Redesigning a nanobody against a DUF3284 protein

The target is a DUF3284 domain-containing protein from Bacillota: MQTTIRLNVNDKDLFEIMERSLLQEVNAQGKKQYKPSDIGKGFSYTKRSGKRQVKVHILNWKKPHLYEARFTSDQDMIEVAYQLDPISDRQVDVTYKEVYRKNGKDKSTFTTRLVEKKAVKQAVRMLKAVEKAIQEDHSS

The starting nanobody, numbered sequentially along its chain: QVQLVETGGGLVQPGGSLRLSCTASGFSISSALLTWYRQAPGKQRELVAVILSKKDSTNYTDSVRGRFTISRDNTKNMVYLQMNSLKPEDTAVYYCNVNFFNSWGQGTQVTVSS

Structure prediction before any mutation:
């Protein structure tokens, strides 16, 4: 399931927030300090989400335009993609894509499509809230 | 490993206040995107508030704007949600989050009931 929204922000500013969030999560392990240059296609790490261990695998990393990752647990797999297409220095089209699979199978069911639809709506709300916060940062 | 622990929930009467805390262990919050979400029974998880770490710029969902305040304390590595003028509609499990990528803690229950 995917959607495209237009945000009144610069693509690099949005991608920088994504990069910082990712780098902070990766470096939260406390054992090794990764730099932005260490993150890319094929990079992986494990994190805890609730009571579950989740393996994160970076499928694509082409800054400032593409982030794609797979999240795998013992019960499911989620693939997400953020694609940023600049319209101008102040405007970007963001395509969010999510694929949800239960038990590692790529089966589209009514229930899986509902999960994906909910995830797309949440991503849009997050992106719009981040847009407003970025605009507030720039107004001072 | 990243661990987020939400605390400060409880039972409160309408018009009351609560302060939620989110303790982040294993990383610094100084350069992260920080958010609060909530999930009411039978409803989708919804965004409540976001804070960007550089200038502490914020945004809120319309239903809480003017009543809730997100903030952070870098010296304690904590994120807060101050909730004032609470309504029964604010009853939910509240979650903090530090990225775009659907990482969730256990949450903290807030119940607003007379």
């Amino acid at each position: 399931m995917q959607t495209t929204i237009r945000l009144n922000v610069n693509d690099k500013d949005l991608f920088e927030i994504m990069e910082r969030s990712l780098l902070q999560e990766v470096n939260a392990q406390g054992k090794k300090q990764y730099k932005p240059s260490d993150i890319g296609k094929g990079f992986s790490y494990t994190k805890r989400s609730g009571k579950r261990q989740v393996k994160v695998h970076i499928l694509n990393w082409k800054k400032p335009h593409l982030y794609e990752a797979r999240f795998t647990s013992d019960q499911d797999m989620i693939e997400v993609a953020y694609q940023l297409d600049p319209i101008s220095d102040r405007q970007v089209d963001v395509t969010y894509k999510e694929v949800y699979r239960k038990n590692g199978k790529d089966k589209s069911t009514f229930t899986t499509r509902l999960v994906e639809k909910k995830a797309v709506k949440q991503a849009v709300r997050m992106l719009k809230a981040v847009e407003k916060a970025i605009q507030e940062d720039h107004s001072s | 490993q990243v661990q987020l622990v939400e605390t400060g929930g409880g039972l409160v009467q309408p018009g009351g206040s609560l302060r939620l805390s989110c303790t982040a262990s294993g990383f610094s919050i100084s350069s992260a995107l920080l958010t609060w979400y909530r999930q009411a029974p039978g409803k989708q998880r919804e965004l409540v508030a976001v804070i960007l770490s550089k200038k502490d710029s914020t945004n809120y969902t319309d239903s809480v704007r003017g009543r809730f305040t997100i903030s952070r304390d870098n010296t304690k590595n904590m994120v807060y949600l101050q909730m004032n003028s609470l309504k029964p509609e604010d009853t939910a499990v509240y979650y903090c989050n530090v990225n775009f990528f659907n990482s969730w803690g256990q949450g903290t229950q807030v119940t607003v009931s007379s």

All structures and outcomes here are model predictions, and none has been checked by experiment.

1. What happens with glycine in place of Ser28 and threonine in place of Ser103? Ser28 grazes target Gln24, while Ser103 hydrogen-bonds to target Glu25 and Lys47. Predicted affinity is far higher, and this variant becomes the parent. Gly28 makes no steady contact. Thr103 keeps the bonds and rests against Lys47, plausibly through its extra methyl, though either swap could contribute.

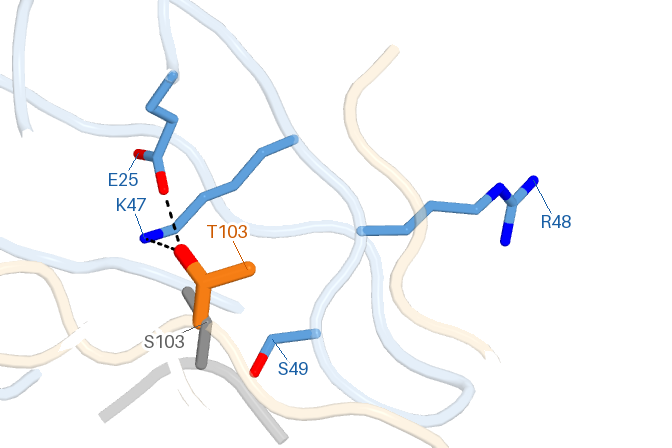
Threonine in place of Ser103 near target Glu25 and Lys47, with the old side chain gray, the new one orange and target residues blue. Throughout, dashed lines are the polar contacts of just the one model drawn; the text goes by what most predictions agree on, which may be fewer bonds.

2. How about lysine in place of Ser31 and asparagine in place of Thr58? Ser31 brushes target Gln24, and Thr58 skims target Ala133 and Glu136. The variant underperforms badly in silico. Lys31 bonds through its backbone to target Arg20, while Asn58 has no lasting contact. Like charges on Lys31 and Arg20 may be part of the cost.

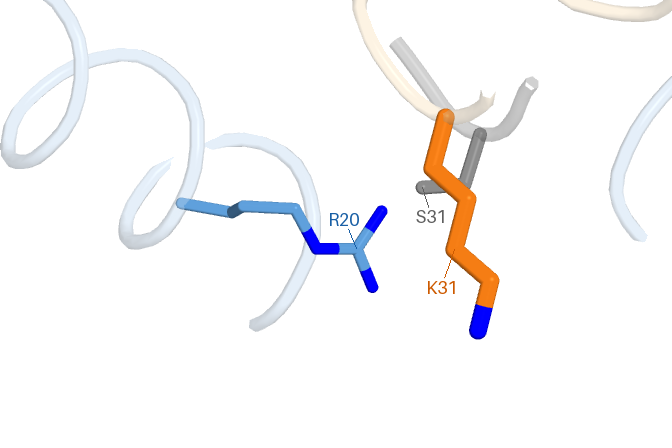
Lysine in place of Ser31 beside target Arg20, with the old binder overlaid on the new pose.

3. What do isoleucine in place of Gly28 and histidine in place of Asn59 do? Gly28 has no regular partner, and Asn59 lies against target Ala129 and Lys132. By the model, this variant is less likely to bind. Ile28 forms a backbone hydrogen bond to target Gln24 and His59 adds target Ala133, but the binder's Val2 and Phe100 lose backbone bonds, which may outweigh those gains.

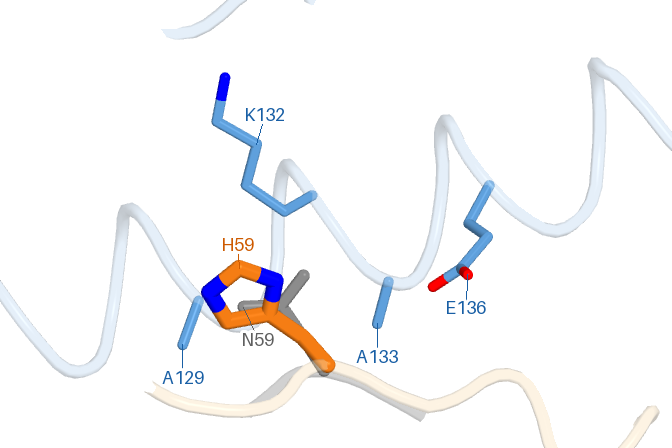
Histidine in place of Asn59, with target Ala129, Lys132 and Ala133.

4. How does tryptophan fare in place of both Ser31 and Asn99? Ser31 only grazes target Gln24, and Asn99 rests on target Met126. Predicted affinity drops. Trp31 meets target Arg20, and Trp99 spreads across a hydrophobic patch including target Ile17, Met18, Tyr82 and Val130. The binder's Val2 and Gln3 lose contacts with target Arg48, so the bulk may unsettle the fit elsewhere.

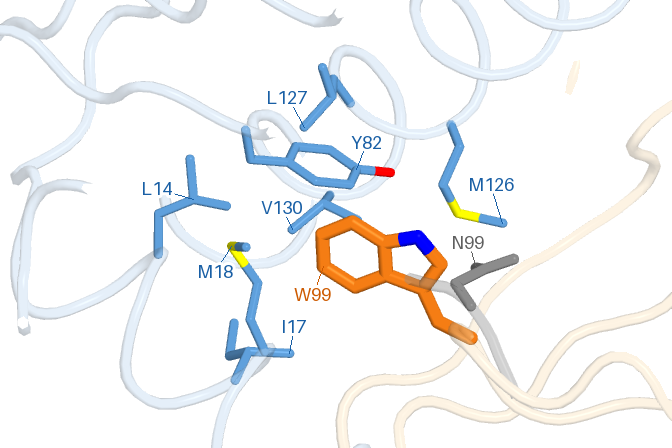
Tryptophan in place of Asn99 among target Ile17, Met18, Tyr82, Met126 and Val130.

5. What about serine in place of Ala32, which lightly touches target Ser21 and Gln24? The variant underperforms the parent in silico. Ser32 gains a backbone hydrogen bond to Gln24, while the binder's Val2 loses its backbone pairing with target Arg48. That exchange may be unfavorable, though the contacts leave its cause unclear.

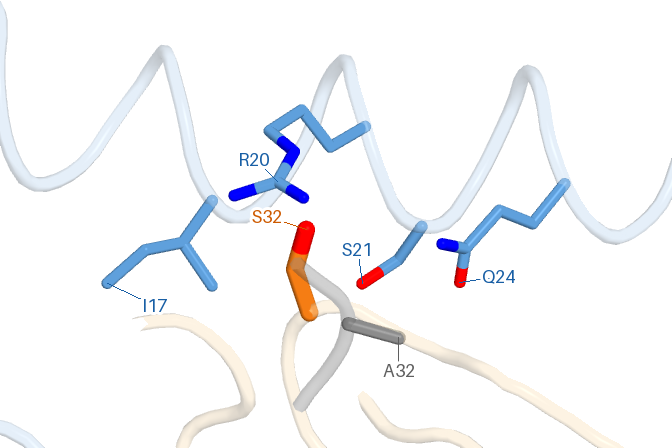
Serine in place of Ala32 near target Ser21 and Gln24.

6. What follows from arginine in place of Ser31, with its faint contact to target Gln24? Predicted affinity is lower, although Arg31 lies against target Arg20 and Gln24. Charge repulsion is possible, but lysine and tryptophan here also belong to losing variants, so size may be the common problem.

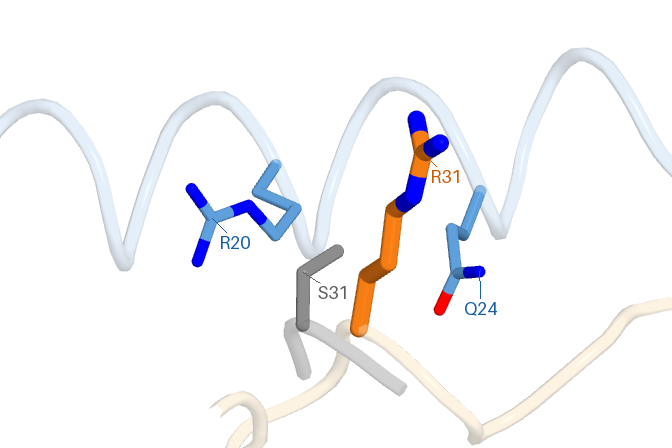
Arginine in place of Ser31 beside target Arg20 and Gln24.

7. How does the binder take methionine in place of Leu33 and glycine in place of Ser57? Leu33 contacts target Ile17 and Val130. Ser57 sits against target Ala133, Glu136 and Asp137, hydrogen-bonding to the last. The variant outperforms in silico and becomes the parent. Met33 keeps leucine's partners and adds a backbone bond to target Ser21. Gly57 holds Asp137 through its backbone, perhaps making room for the binder's Thr58, which now hydrogen-bonds to Glu136. Neither swap is tested alone.

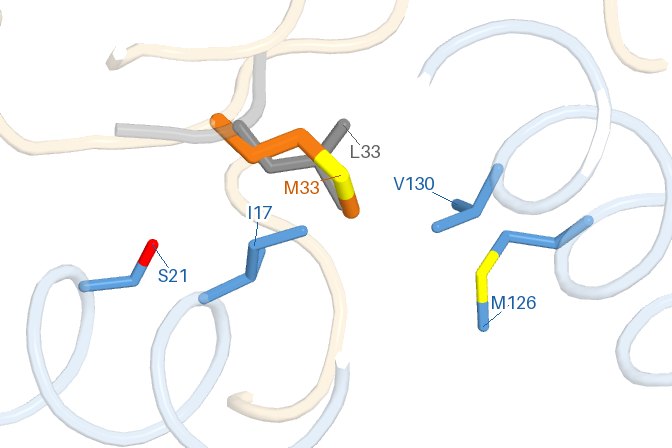
Methionine in place of Leu33, with target Ile17, Ser21 and Val130.

8. What comes of serine in place of Ile29 and phenylalanine in place of Gly57? Ile29 skims target Gln24, and Gly57 has its backbone bond to target Asp137. The model finds binding much less likely. Ser29 makes no steady contact, and Phe57 leans on target Glu136 and Asp137 without that bond. A ring may suit this acidic spot poorly, or losing isoleucine may loosen its own loop.

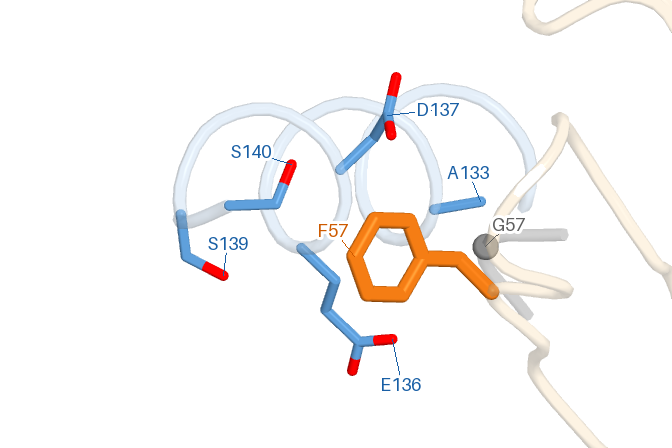
Phenylalanine in place of Gly57 near target Glu136 and Asp137.

9. What is the effect of glycine in place of Thr58, whose backbone and side chain hydrogen-bond to target Glu136? Predicted affinity falls sharply. Gly58 hardly reaches Glu136, and the binder's Met33 loses target Ile17 and Val130. Asparagine here also accompanied a large loss, before those bonds had formed, so threonine may support the local backbone shape as well.

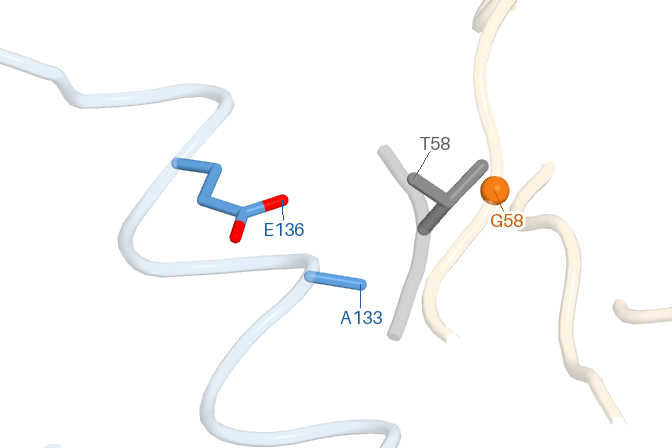
Glycine in place of Thr58, with target Ala133 and Glu136.

10. How do glutamate in place of Lys54 and histidine in place of Asn102 compare? Lys54 lies along target Arg20. Asn102 touches target Phe71 and makes a backbone bond to target Ser49. Predicted affinity is about the same, and the parent stays. Glu54 forms a salt bridge with Arg20, and His102 keeps asparagine's contacts while adding target Val80. The contacts don't explain why these additions bring no gain.

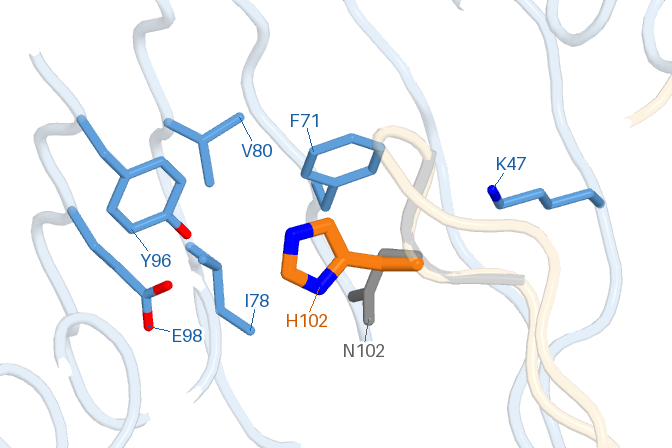
Histidine in place of Asn102 near target Phe71 and Val80.

11. What about tryptophan in place of Leu52 and isoleucine in place of Phe100? Leu52 nestles against target Ile17, Ala133 and Ile134. Phe100 contacts target Met18, Tyr82 and Met126, with a backbone bond to target Tyr67. This variant is far less likely to bind, by the model, and its pose shifts. Trp52 touches Ala133 and target Glu136, while Ile100 touches Met126 and target Val130. Both give up hydrophobic partners, suggesting that shape matters as well as greasiness.

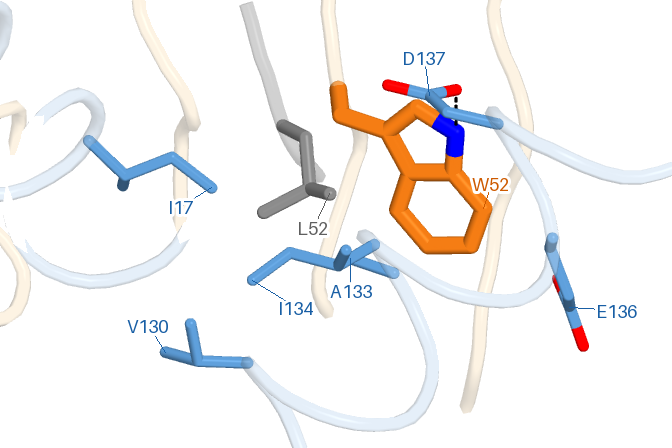
Tryptophan in place of Leu52, with target Ile17, Ala133, Ile134 and Glu136.

12. What changes with alanine in place of Ser31 and tyrosine in place of Asn59? In this parent, Ser31 contacts target Arg20 and Gln24, bonding to the latter through its backbone, and Asn59 meets target Ala129 and Lys132. The variant performs about level in silico and is not kept. Ala31 just brushes Gln24 and Tyr59 keeps the same partners. A new backbone bond from the binder's Ser30 to Gln24 may compensate.

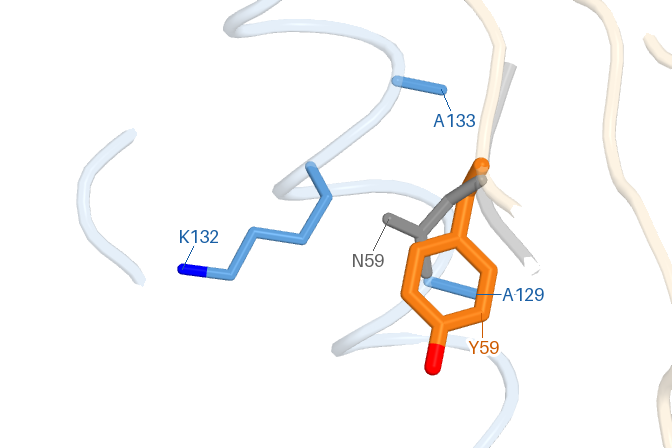
Tyrosine in place of Asn59 beside target Ala129 and Lys132.

13. How does aspartate do in place of Asn102, which touches target Phe71 and bonds through its backbone to target Ser49? By the model, binding becomes less likely. Asp102 loses both interactions and only grazes Ser49 and target Lys47. Histidine kept both, so a negative charge probably sits poorly beside the aromatic ring.

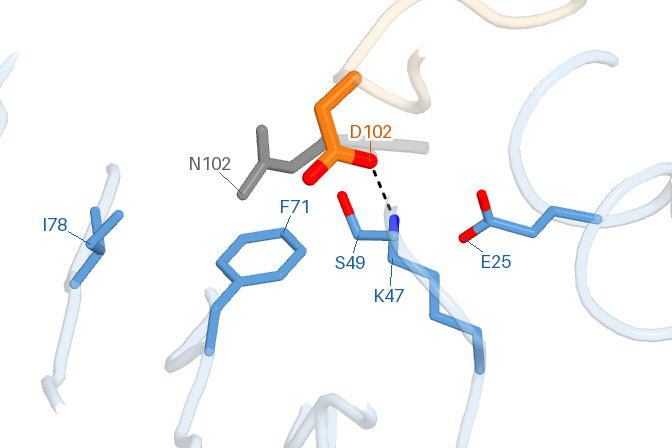
Aspartate in place of Asn102, with target Lys47, Ser49 and Phe71.

14. What happens with serine back in place of Thr103, which hydrogen-bonds to target Glu25 and Lys47 and rests against the lysine? The variant underperforms in silico. Ser103 holds only Glu25. Threonine's methyl likely positions the hydroxyl and supplies packing, which suggests it contributed to the first variant's gain.

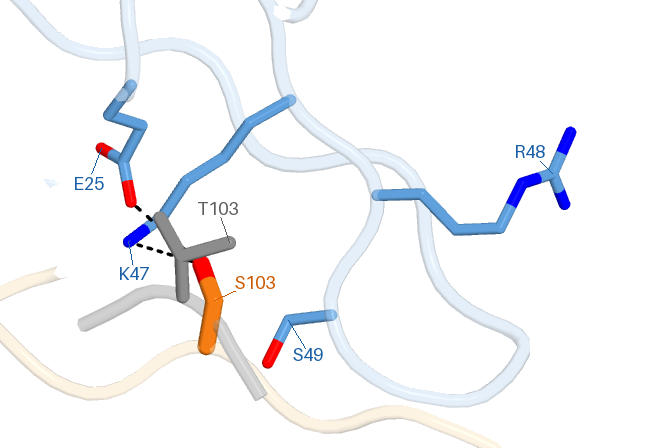
Serine in place of Thr103 near target Glu25 and Lys47.

15. What do histidine in place of Phe27 and phenylalanine in place of Leu52 bring? Phe27 lies on target Gln24 and Ala28, and Leu52 on target Ile17, Ala133 and Ile134. Predicted affinity is lower. His27 has no stable contact, whereas Phe52 keeps leucine's partners and adds target Asp137. The lost packing at position 27 is a plausible cause, though the swaps aren't separated.

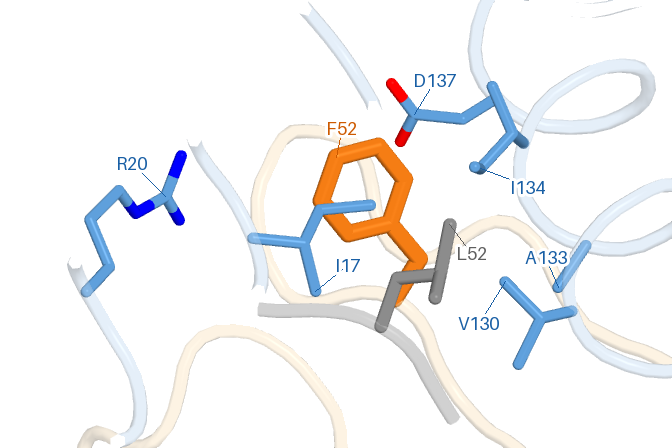
Phenylalanine in place of Leu52 among target Ile17, Ala133, Ile134 and Asp137.

16. What about methionine in place of Phe101, which contacts target Met18, Ser21, Leu22 and Tyr67 and makes a backbone bond to target Lys47? The model rates this variant more likely to bind, and it becomes the parent. Met101 keeps all but Met18, while the binder's Phe100 gains target Ile17 and Leu127. The flexible chain may let its neighbor settle more fully.

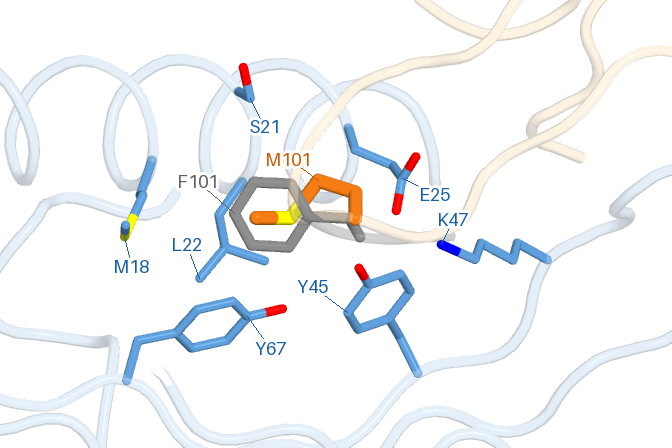
Methionine in place of Phe101, with target Met18, Ser21, Leu22, Lys47 and Tyr67.

That last variant is the best overall, with predicted affinity far above the starting design's. It carries Gly28, Met33, Gly57, Met101 and Thr103: QVQLVETGGGLVQPGGSLRLSCTASGFGISSAMLTWYRQAPGKQRELVAVILSKKDGTNYTDSVRGRFTISRDNTKNMVYLQMNSLKPEDTAVYYCNVNFMNTWGQGTQVTVSS

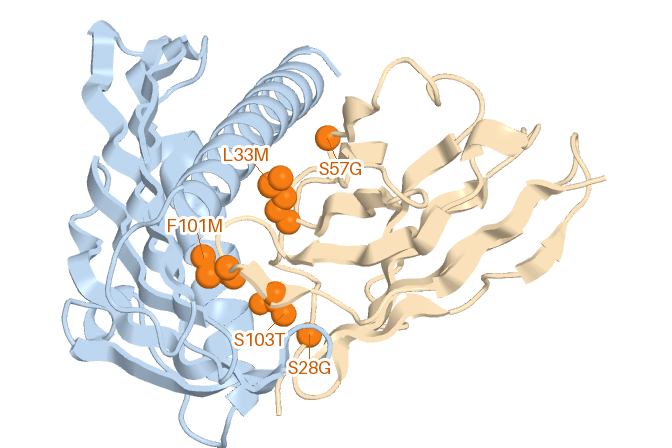
The final complex, with the target pale blue, the binder pale orange and side chains that differ from the start as orange spheres.

The predictions favor well-fitted hydrophobic side chains against the target's helices. The binder's Phe100 covers target Ile17, Met18, Tyr82, Met126 and Leu127, with flexible Met101 beside it on target Leu22 and Tyr67. The binder's Met33, Leu52 and Phe27 extend the packing to target Val130, Ile134 and Ala28, respectively.

Around this core, the model prefers compact residues that hydrogen-bond: Thr103 to target Glu25 and Lys47, Thr58 to target Glu136, and the Gly57 backbone to target Asp137. The binder's Val2, Asn102 and Trp104 add backbone bonds along target Arg48 to Gly50.

The predictions argue for keeping binder position 31 small and against aspartate at 102, serine at 32 or 103, and glycine at 58. Larger rings at 52, 57 and 99 also appear only in losing variants, though always alongside another swap. Added contacts alone are a poor guide to predicted affinity on this target.